# Minibinder mutations at a mixed nonpolar and charged site on a KaiC-like protein

The site on this KaiC-like domain-containing protein from Candidatus Micrarchaeota posed a mixed chemical problem. Aromatic and aliphatic side chains lay among acidic and basic ones, so a binder had to cover nonpolar surface without stranding charges away from water or a partner.

Target sequence: MAEVEELYNILKEKLMKSELEETISITTTVDLPKLDLALFKILIQDNGMSGIITCINRPHTYYAKLLSTNGINADDVYYVDACSPILHTPSESFFLDTDKPEKNVWFVRDISDLSFLQIELYEVAKRLVNTSKGKRGFLLLEGLASLGLYNDPTSLGKFLHDLSIRARSFHVYMIILMEKDDALGNLIRTICDNNYQI

Starting minibinder, 85 residues: SEEVNRKANELLEVLAGLLRDLKESFWEGKITKAQYKRIMEKFAVLLKKHGPALQADVISIDKIEEIIKQARELIKELENAIASN

Predicted complex (target, then binder):
């Protein structure tokens, strides 16, 4: 409770200071639901933003539950979920999106294929912009270290740079979550407009 | 160059459109599960085959047009699958 409020107050002071879309990094030693919740309170509740959550280490159901349990409206939240396919057999992962019981979920079956991830994020960003009704958008990218295990640093760096350029062109505020001493830290700090330590 | 950038954007639009149409065709019941799996497998192979070129700083117009041609073949396969149901 108090730790979520403390994170919220810290992040509120740092985030959303410019009307221009920017790419930022947040480096933390703790990967807890409290950081996610503080971010969603700022982005969704306070600022009324629509958004894209890139699910790498956690499936879309984690984020959906976090939002619903805390009374945060998720109607305009889109999920690009590269986590759930890893949790299933290969045959199951091909059909995760066939039951389509949940609105706004787009699966990526293989995180070692940055082209697939790039295409899904592009398509979801276009959908977000076309349906935003004047709302600002955000893109949250988590699991950078996990992406680095499956992709060489040069390819991942180019993917992230291209993503940041496209996010700006779609007027989407991009947030990259990082761990301390991440191997891509210097590259991410170069790509991002602002880099925060929490 | 500007011509290369325009063609690269066309390629991204073709690939994204194919992926969306494939999923929506299945969600709407226009193709069977077997047809979806077959075409999605081919799409994934196409992306894997051309991944280095798609991530390159410089990609030739000829390479872009090659990939678009292969993507359009999958679009036709999807259209044929829809028509067969």
């Amino acid at each position: 409770m108090a730790e979520v409020e403390e994170l919220y107050n810290i992040l509120k002071e740092k985030l959303m200071k410019s009307e221009l879309e920017e790419t930022i990094s947040i480096t933390t030693t703790v990967d807890l639901p409290k950081l996610d919740l503080a971010l969603f309170k700022i982005l969704i509740q306070d600022n009324g933003m629509s958004g894209i959550i890139t699910c790498i280490n956690r499936p879309h159901t984690y984020y959906a539950k976090l939002l619903s349990t805390n009374g945060i409206n998720a109607d305009d939240v889109y999920y690009v979920d590269a986590c759930s396919p890893i949790l299933h057999t290969p045959s199951e992962s091909f059909f995760l999106d066939t039951d389509k019981p949940e609105k706004n979920v787009w699966f990526v079956r293989d995180i070692s294929d940055l082209s697939f991830l790039q295409i899904e994020l592009y398509e979801v960003a276009k959908r977000l912009v076309n349906t935003s009704k004047g709302k600002r958008g955000f893109l949250l990218l988590e699991g950078l270290a996990s992406l680095g295990l499956y992709n060489d640093p040069t390819s991942l760096g180019k993917f992230l740079h291209d993503l940041s350029i496209r996010a700006r062109s779609f007027h989407v505020y991009m947030i990259i979550l990082m761990e301390k001493d991440d191997a891509l830290g210097n590259l991410i700090r170069t790509i991002c407009d602002n880099n925060y330590q929490i | 160059s500007e011509e290369v950038n325009r063609k690269a954007n066309e390629l991204l639009e073709v690939l994204a459109g194919l992926l969306r149409d494939l999923k929506e065709s299945f969600w709407e019941g226009k193709i069977t599960k077997a047809q979806y799996k077959r075409i999605m497998e081919k799409f994934a192979v196409l992306l894997k085959k051309h991944g280095p070129a798609l991530q390159a700083d410089v990609i030739s117009i000829d390479k872009i047009e090659e990939i678009i041609k292969q993507a359009r073949e999958l679009i036709k396969e999807l259209e044929n699958a829809i028509a067969s149901n």

All structures and binding effects below were computed, and no binder was made or assayed. Each candidate carried mutations in the incumbent, the best binder up to that point.

## Candidate 1

Asn9Asp/Leu12Ile/Glu13Lys, in helix 1, gave a large predicted loss. Binder Leu12 and Glu13 had rested against target Tyr122, with Glu13 also hydrogen-bonding to it and pairing with target Lys126; Asn9 had grazed target Arg166. No reliable pose remained. Charge reversal beside Lys126 was a plausible cause, though not isolated.

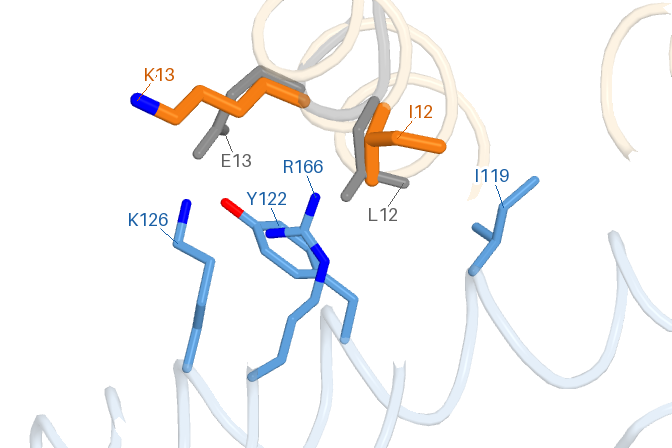
Leu12Ile and Glu13Lys near target Tyr122 and Lys126, with old side chains gray, new ones orange and target residues blue. Throughout, dashed lines are the polar contacts of just the one model drawn; only those that persist from model to model count as bonds in the text.

## Candidate 2

With Phe43Arg in helix 2, predicted binding was far weaker. The binder's phenylalanine had lain against target Phe116, and the mutant could not be placed with confidence. This nonpolar patch probably offered little compensation for burying a charge.

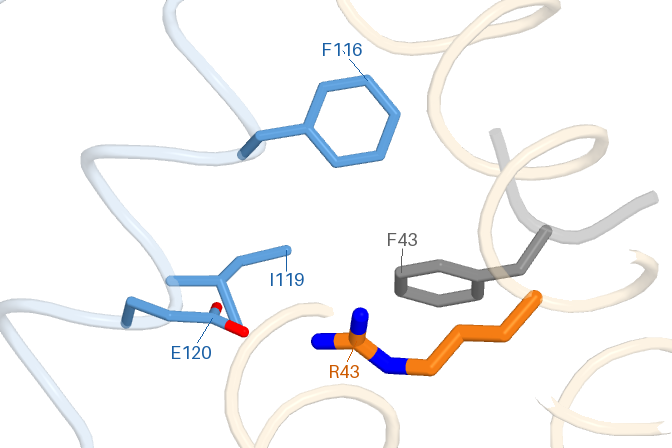
Phe43Arg beside target Phe116, Ile119 and Glu120.

## Candidate 3

Lys23Ser/Lys48Thr underperformed severely in silico, leaving the binding mode uncertain. Binder Lys23 in helix 1 had bridged target Asp97 and Glu120, whereas Lys48 in helix 2 only brushed target Asp113. Losing the salt bridges seemed the likelier explanation.

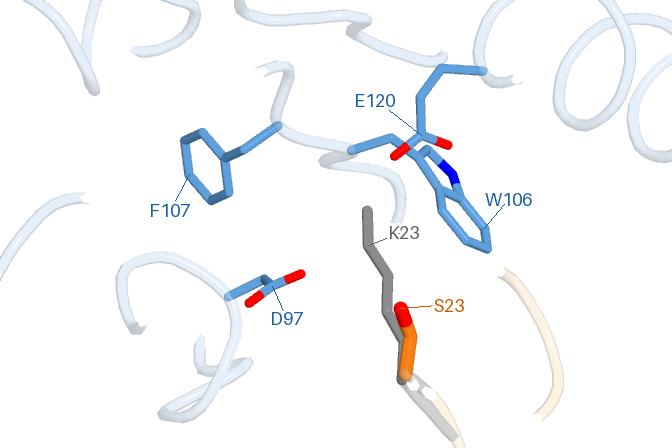
Lys23Ser, overlaid on the incumbent's pose, with target Asp97 and Glu120.

## Candidate 4

The predicted effect of Leu19Ala/Lys37Arg was strongly negative. Binder Leu19 had contacted target Phe116 and Glu120, and Lys37 had met target Phe95. No dependable complex emerged. Alanine may have left a cavity, although the arginine could also have contributed.

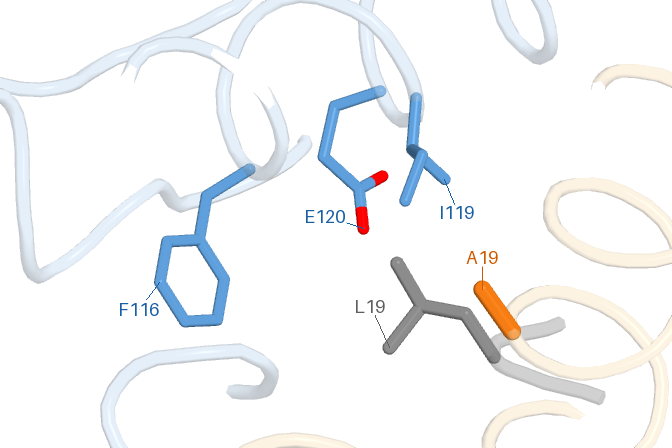
Leu19Ala facing target Phe116, Ile119 and Glu120.

## Candidate 5

Ser1Asp/Phe26Leu/Leu47Ala outperformed the starting design in silico and became the incumbent. Binder position 1 had no lasting contact, and position 26 stayed against target Thr98. In helix 2, Leu47 had touched target Ser115, Phe116 and Ile119; Ala47 instead made a backbone hydrogen bond to Ser115, while binder Phe43 reached Ile119. The smaller residue may have let the helix settle closer, but was not tried alone.

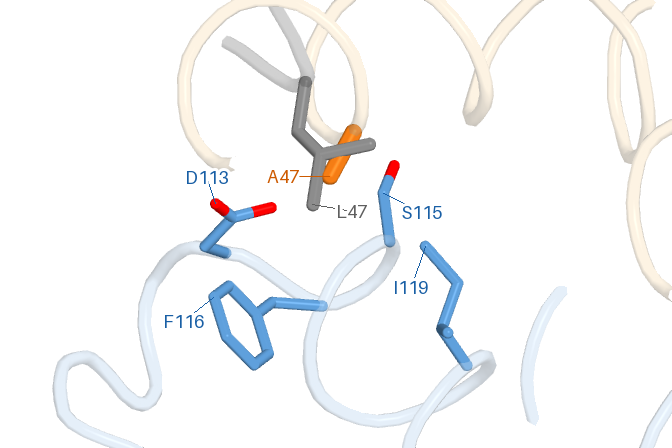
Leu47Ala near target Ser115, Phe116 and Ile119.

## Candidate 6

Leu19Phe/Lys23His was computed to be highly unfavorable, with no credible pose. Both original binder residues had contacted target Glu120, and Lys23 also engaged target Asp97 and Trp106. Phenylalanine may have crowded the site, while the shorter, mostly neutral histidine was unlikely to preserve the salt bridges.

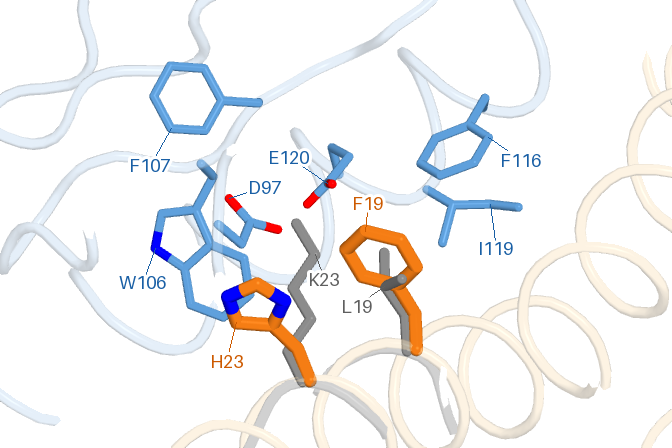
Leu19Phe and Lys23His, superimposed on the incumbent's pose, with target Asp97, Trp106, Phe116 and Glu120.

## Candidate 7

Leu26Ser/His50Arg produced a predicted gain, and both mutations were carried forward. Binder Ser26 exchanged packing against target Thr98 for a hydrogen bond to its backbone. In helix 2, Arg50 kept histidine's hydrogen bond to target Gln118 and contact with Ile119, and added a bond to target Ser115. Either new polar interaction could have helped.

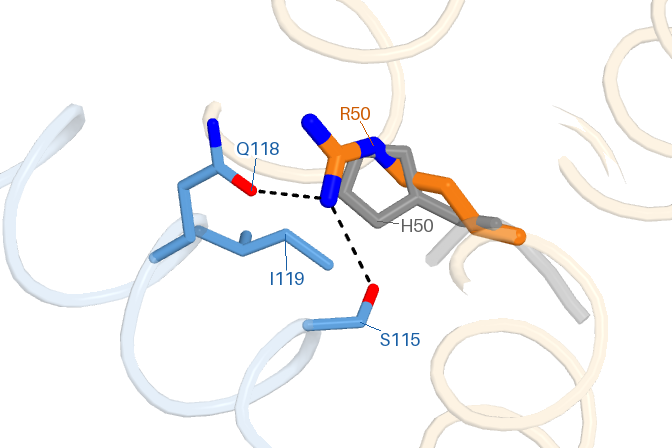
His50Arg with target Ser115, Gln118 and Ile119.

## Candidate 8

Arg50Gln made predicted binding much weaker. Glutamine still bonded to target Gln118 but no longer engaged Ser115 or Ile119. Arginine's long stem and branched hydrogen-bonding tip apparently served this patch together.

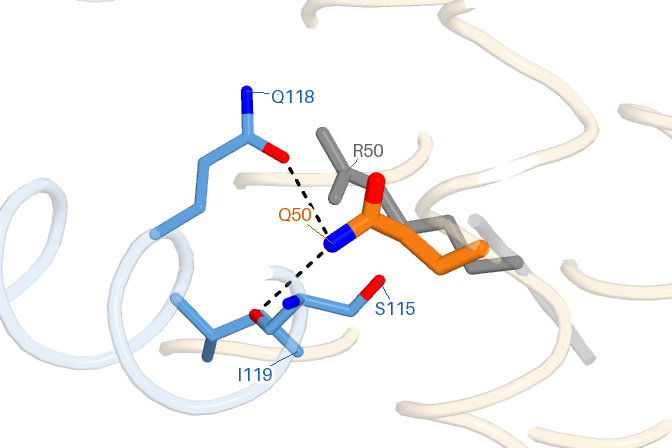
Arg50Gln beside target Ser115, Gln118 and Ile119.

## Candidate 9

Glu13Tyr/Glu24Asp/Tyr36Thr caused a steep predicted loss and left the pose unresolved. Binder Glu13 and Glu24 had paired with target Lys126 and Arg127, respectively. Tyr36 in helix 2 had touched target Phe94 and Thr98 and hydrogen-bonded to Asp97. Removing a charge and shortening the other side chains may each have been costly.

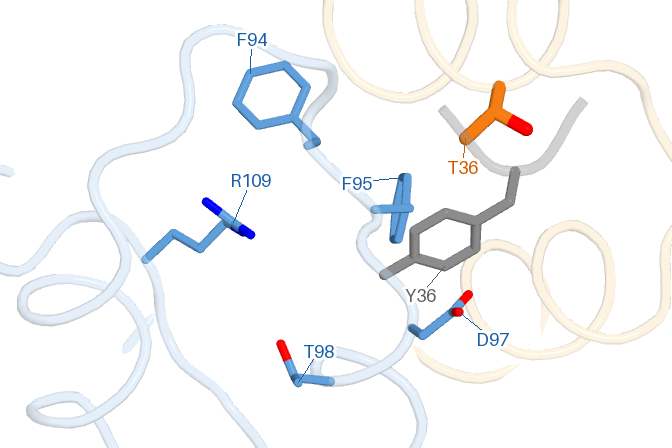
Tyr36Thr near target Phe94, Asp97 and Thr98.

## Candidate 10

For Asn9Phe/Glu24Asp/Glu41Leu, the predicted effect was sharply negative. Binder Phe9 traded a hydrogen bond to target Arg166 for packing against it and Tyr122. Asp24 kept the bridge to target Arg127, but Leu41 lost contact with target Phe94. Binder Lys23 and Trp27 also lost interactions with target Asp97, and the added packing apparently did not compensate.

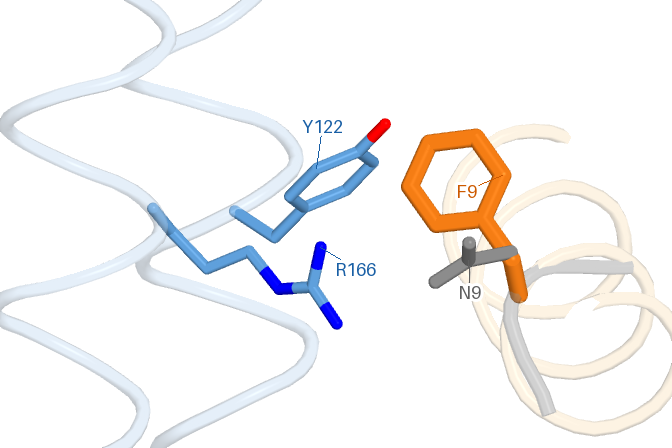
Asn9Phe with target Tyr122 and Arg166.

## Candidate 11

Glu24Asp/Tyr36Leu/Arg50Leu greatly underperformed the incumbent in silico. In a shifted pose, binder Asp24 lost target Arg127, and Leu36 only skimmed target Leu96. Leu50 lay against target Ser115, Gln118 and Ile119 without arginine's hydrogen bonds, suggesting that nonpolar contact was a poor substitute for the polar links.

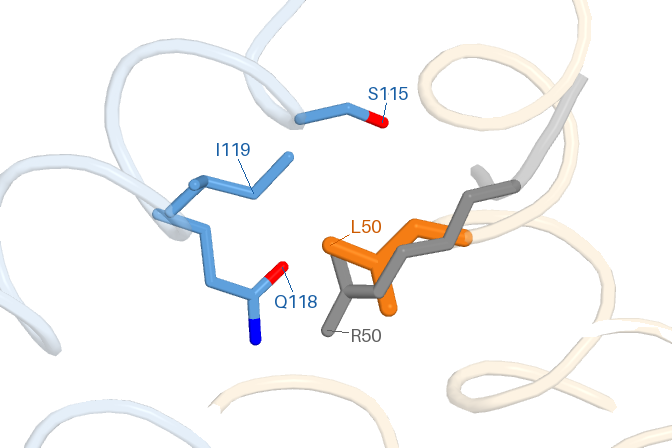
Arg50Leu against target Ser115, Gln118 and Ile119.

## Candidate 12

Tyr36Leu alone was computed to be unfavorable, though less so than the preceding combination. Leucine contacted target Phe94 and Phe95 but could not hydrogen-bond to Asp97. The binder moved, and its Glu13 lost the bond to target Tyr122. Tyrosine's ring and hydroxyl probably helped set the binder's orientation.

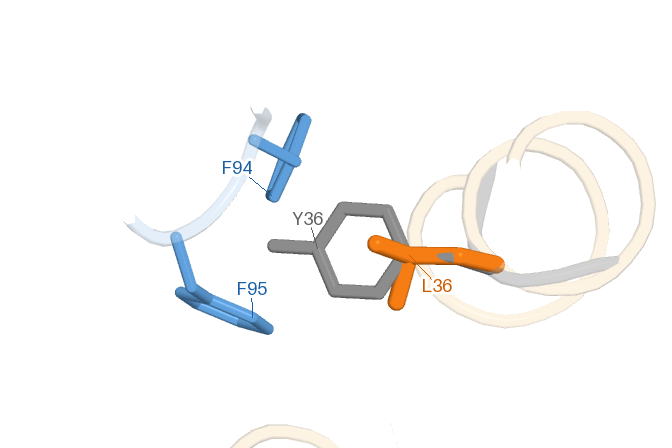
Tyr36Leu near target Phe94 and Phe95, with the incumbent overlaid on the new pose.

## Candidate 13

Leu12Asp/Arg20Lys led to much weaker predicted binding. Binder Asp12 stayed against target Tyr122 and paired with Arg166, but gave up leucine's contact with Ile119. Further along helix 1, Lys20 scarcely reached target Glu123, formerly arginine's salt-bridge partner. Binder Arg50 gained a bridge to target Asp162 but approached the like-charged Arg166. The new ion pairs seemingly did not offset the losses.

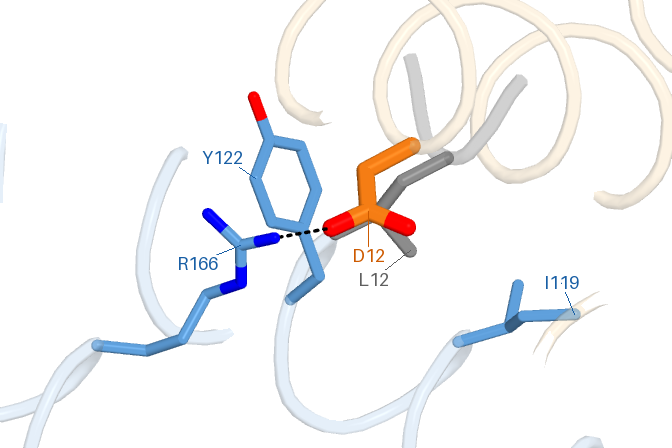
Leu12Asp among target Ile119, Tyr122 and Arg166.

## Candidate 14

Arg20Glu had a strongly negative predicted effect, and no trustworthy pose was found. Arginine had paired with target Glu123 despite the nearby positive charge of target Arg127. Reversal presumably created repulsion from Glu123 that Arg127 could not counter.

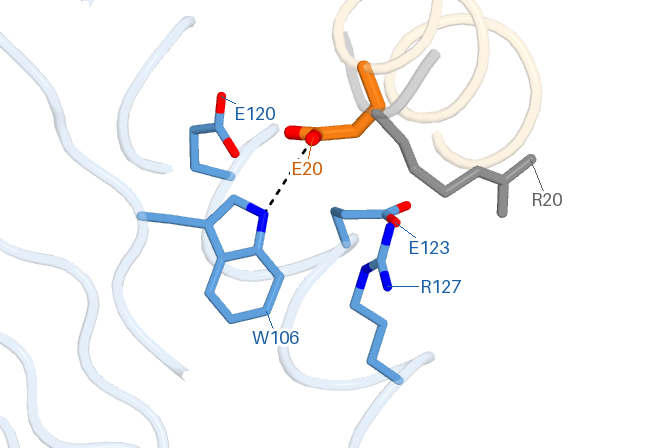
Arg20Glu near target Glu120, Glu123 and Arg127.

## Candidate 15

Arg20Thr/Glu41Tyr brought a large predicted loss, without a well-defined complex. Short, neutral threonine could not reproduce the salt bridge to target Glu123, consistent with the other replacements of binder Arg20. Altering Glu41, which had rested on target Phe94, may have added to the cost.

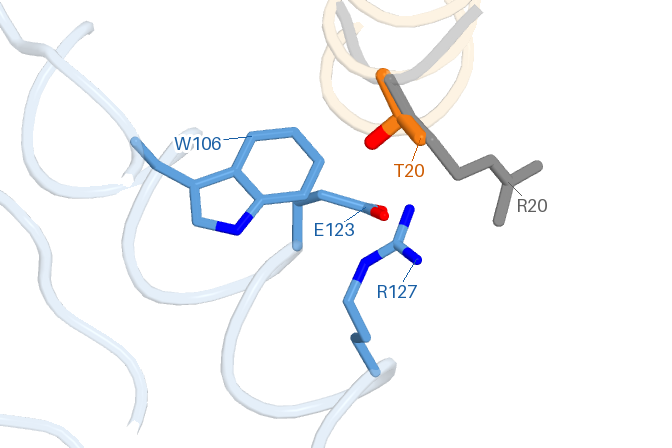
Arg20Thr, placed on the incumbent's pose, with target Trp106, Glu123 and Arg127.

## Candidate 16

Gln55Met, in helix 2, was computed to be very unfavorable and yielded no convincing pose. Glutamine had made only glancing contact with target Ser155 and Lys158, so the contacts did not explain an effect this large.

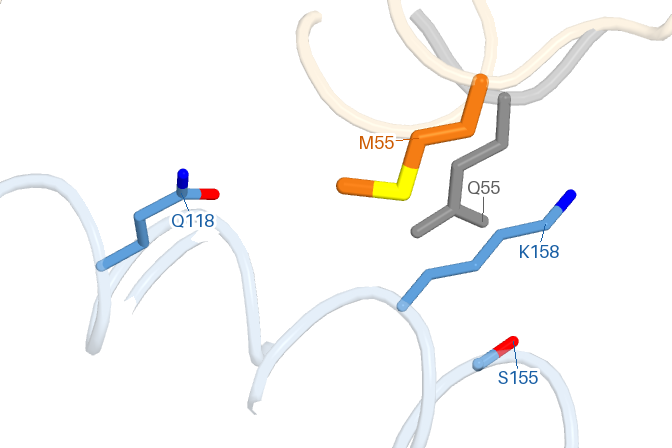
Gln55Met, overlaid on the incumbent's pose, near target Ser155 and Lys158.

## Candidate 17

With Lys23Glu/Glu24Arg, predicted binding was far weaker and the placement uncertain. Binder Lys23 had paired with target Asp97 and Glu120 and bonded to the backbone of Phe107; binder Glu24 had paired with target Arg127. Both reversals probably set like charges face to face.

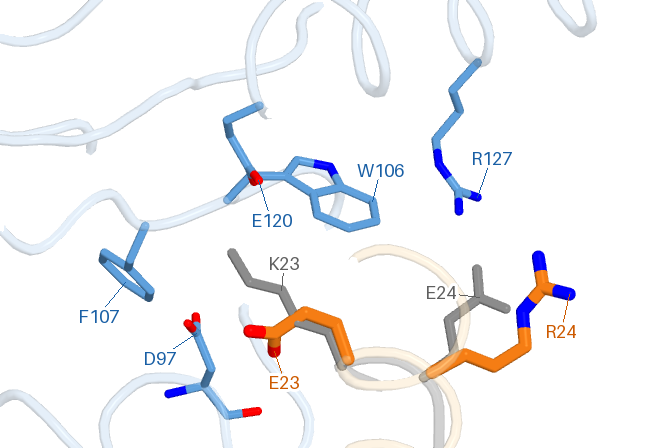
Lys23Glu and Glu24Arg, superimposed on the incumbent's pose, with target Asp97, Glu120 and Arg127.

## Candidate 18

Leu54Ile, in helix 2, had a positive predicted effect and was retained. Leucine had made no persistent contact, whereas isoleucine lightly touched target Gln118, and binder Gln55 now settled against target Lys158. The benefit may have come indirectly, through the positioning of this neighbor.

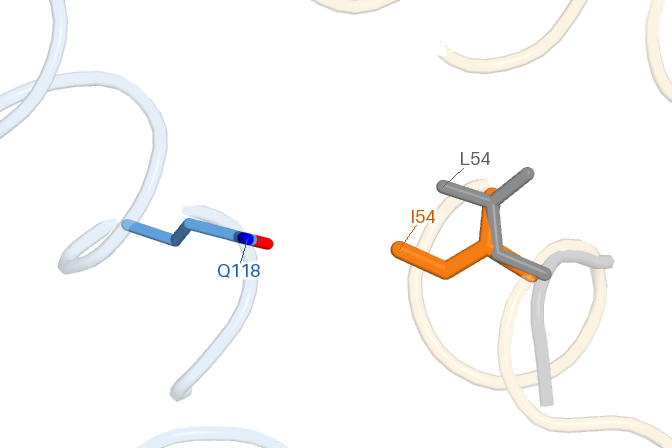
Leu54Ile beside target Gln118.

## The final design

Candidate 18 was the best overall and far outperformed the starting design in silico. Its net mutations were Ser1Asp/Phe26Ser/Leu47Ala/His50Arg/Leu54Ile.

Final sequence: DEEVNRKANELLEVLAGLLRDLKESSWEGKITKAQYKRIMEKFAVLAKKRGPAIQADVISIDKIEEIIKQARELIKELENAIASN

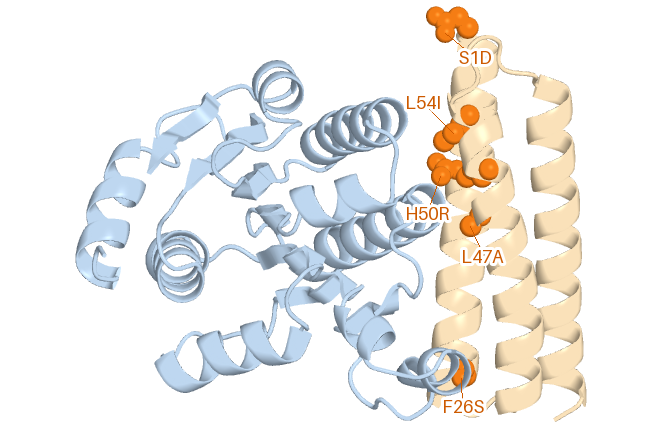
The final complex, with the target pale blue, the binder pale orange and side chains that differ from the start as orange spheres.

## What the predictions favored

The predictions favored a nonpolar center, with binder Leu12, Leu15, Met40 and Phe43 covering target Phe94, Phe116, Ile119 and Tyr122, and Leu19 alongside. Helix 1 supplied long, complementary charges: Glu13 for target Lys126, Arg20 for Glu123, Lys23 for Asp97 and Glu120, and Glu24 for Arg127. On helix 2, the preferred side chains combined packing with hydrogen bonding: Tyr36 at target Phe94 and Asp97, and Arg50 at target Ser115, Gln118 and Ile119.

Single mutations supported binder Arg20, Tyr36, Phe43, Arg50, Ile54 and Gln55. The evidence for small residues at 26 and 47, and for the other mutated positions, came only from combinations. The predictions argued against adding charge to the nonpolar center, reversing or shortening the salt-bridging residues, and replacing hydrogen-bonding side chains with purely nonpolar ones.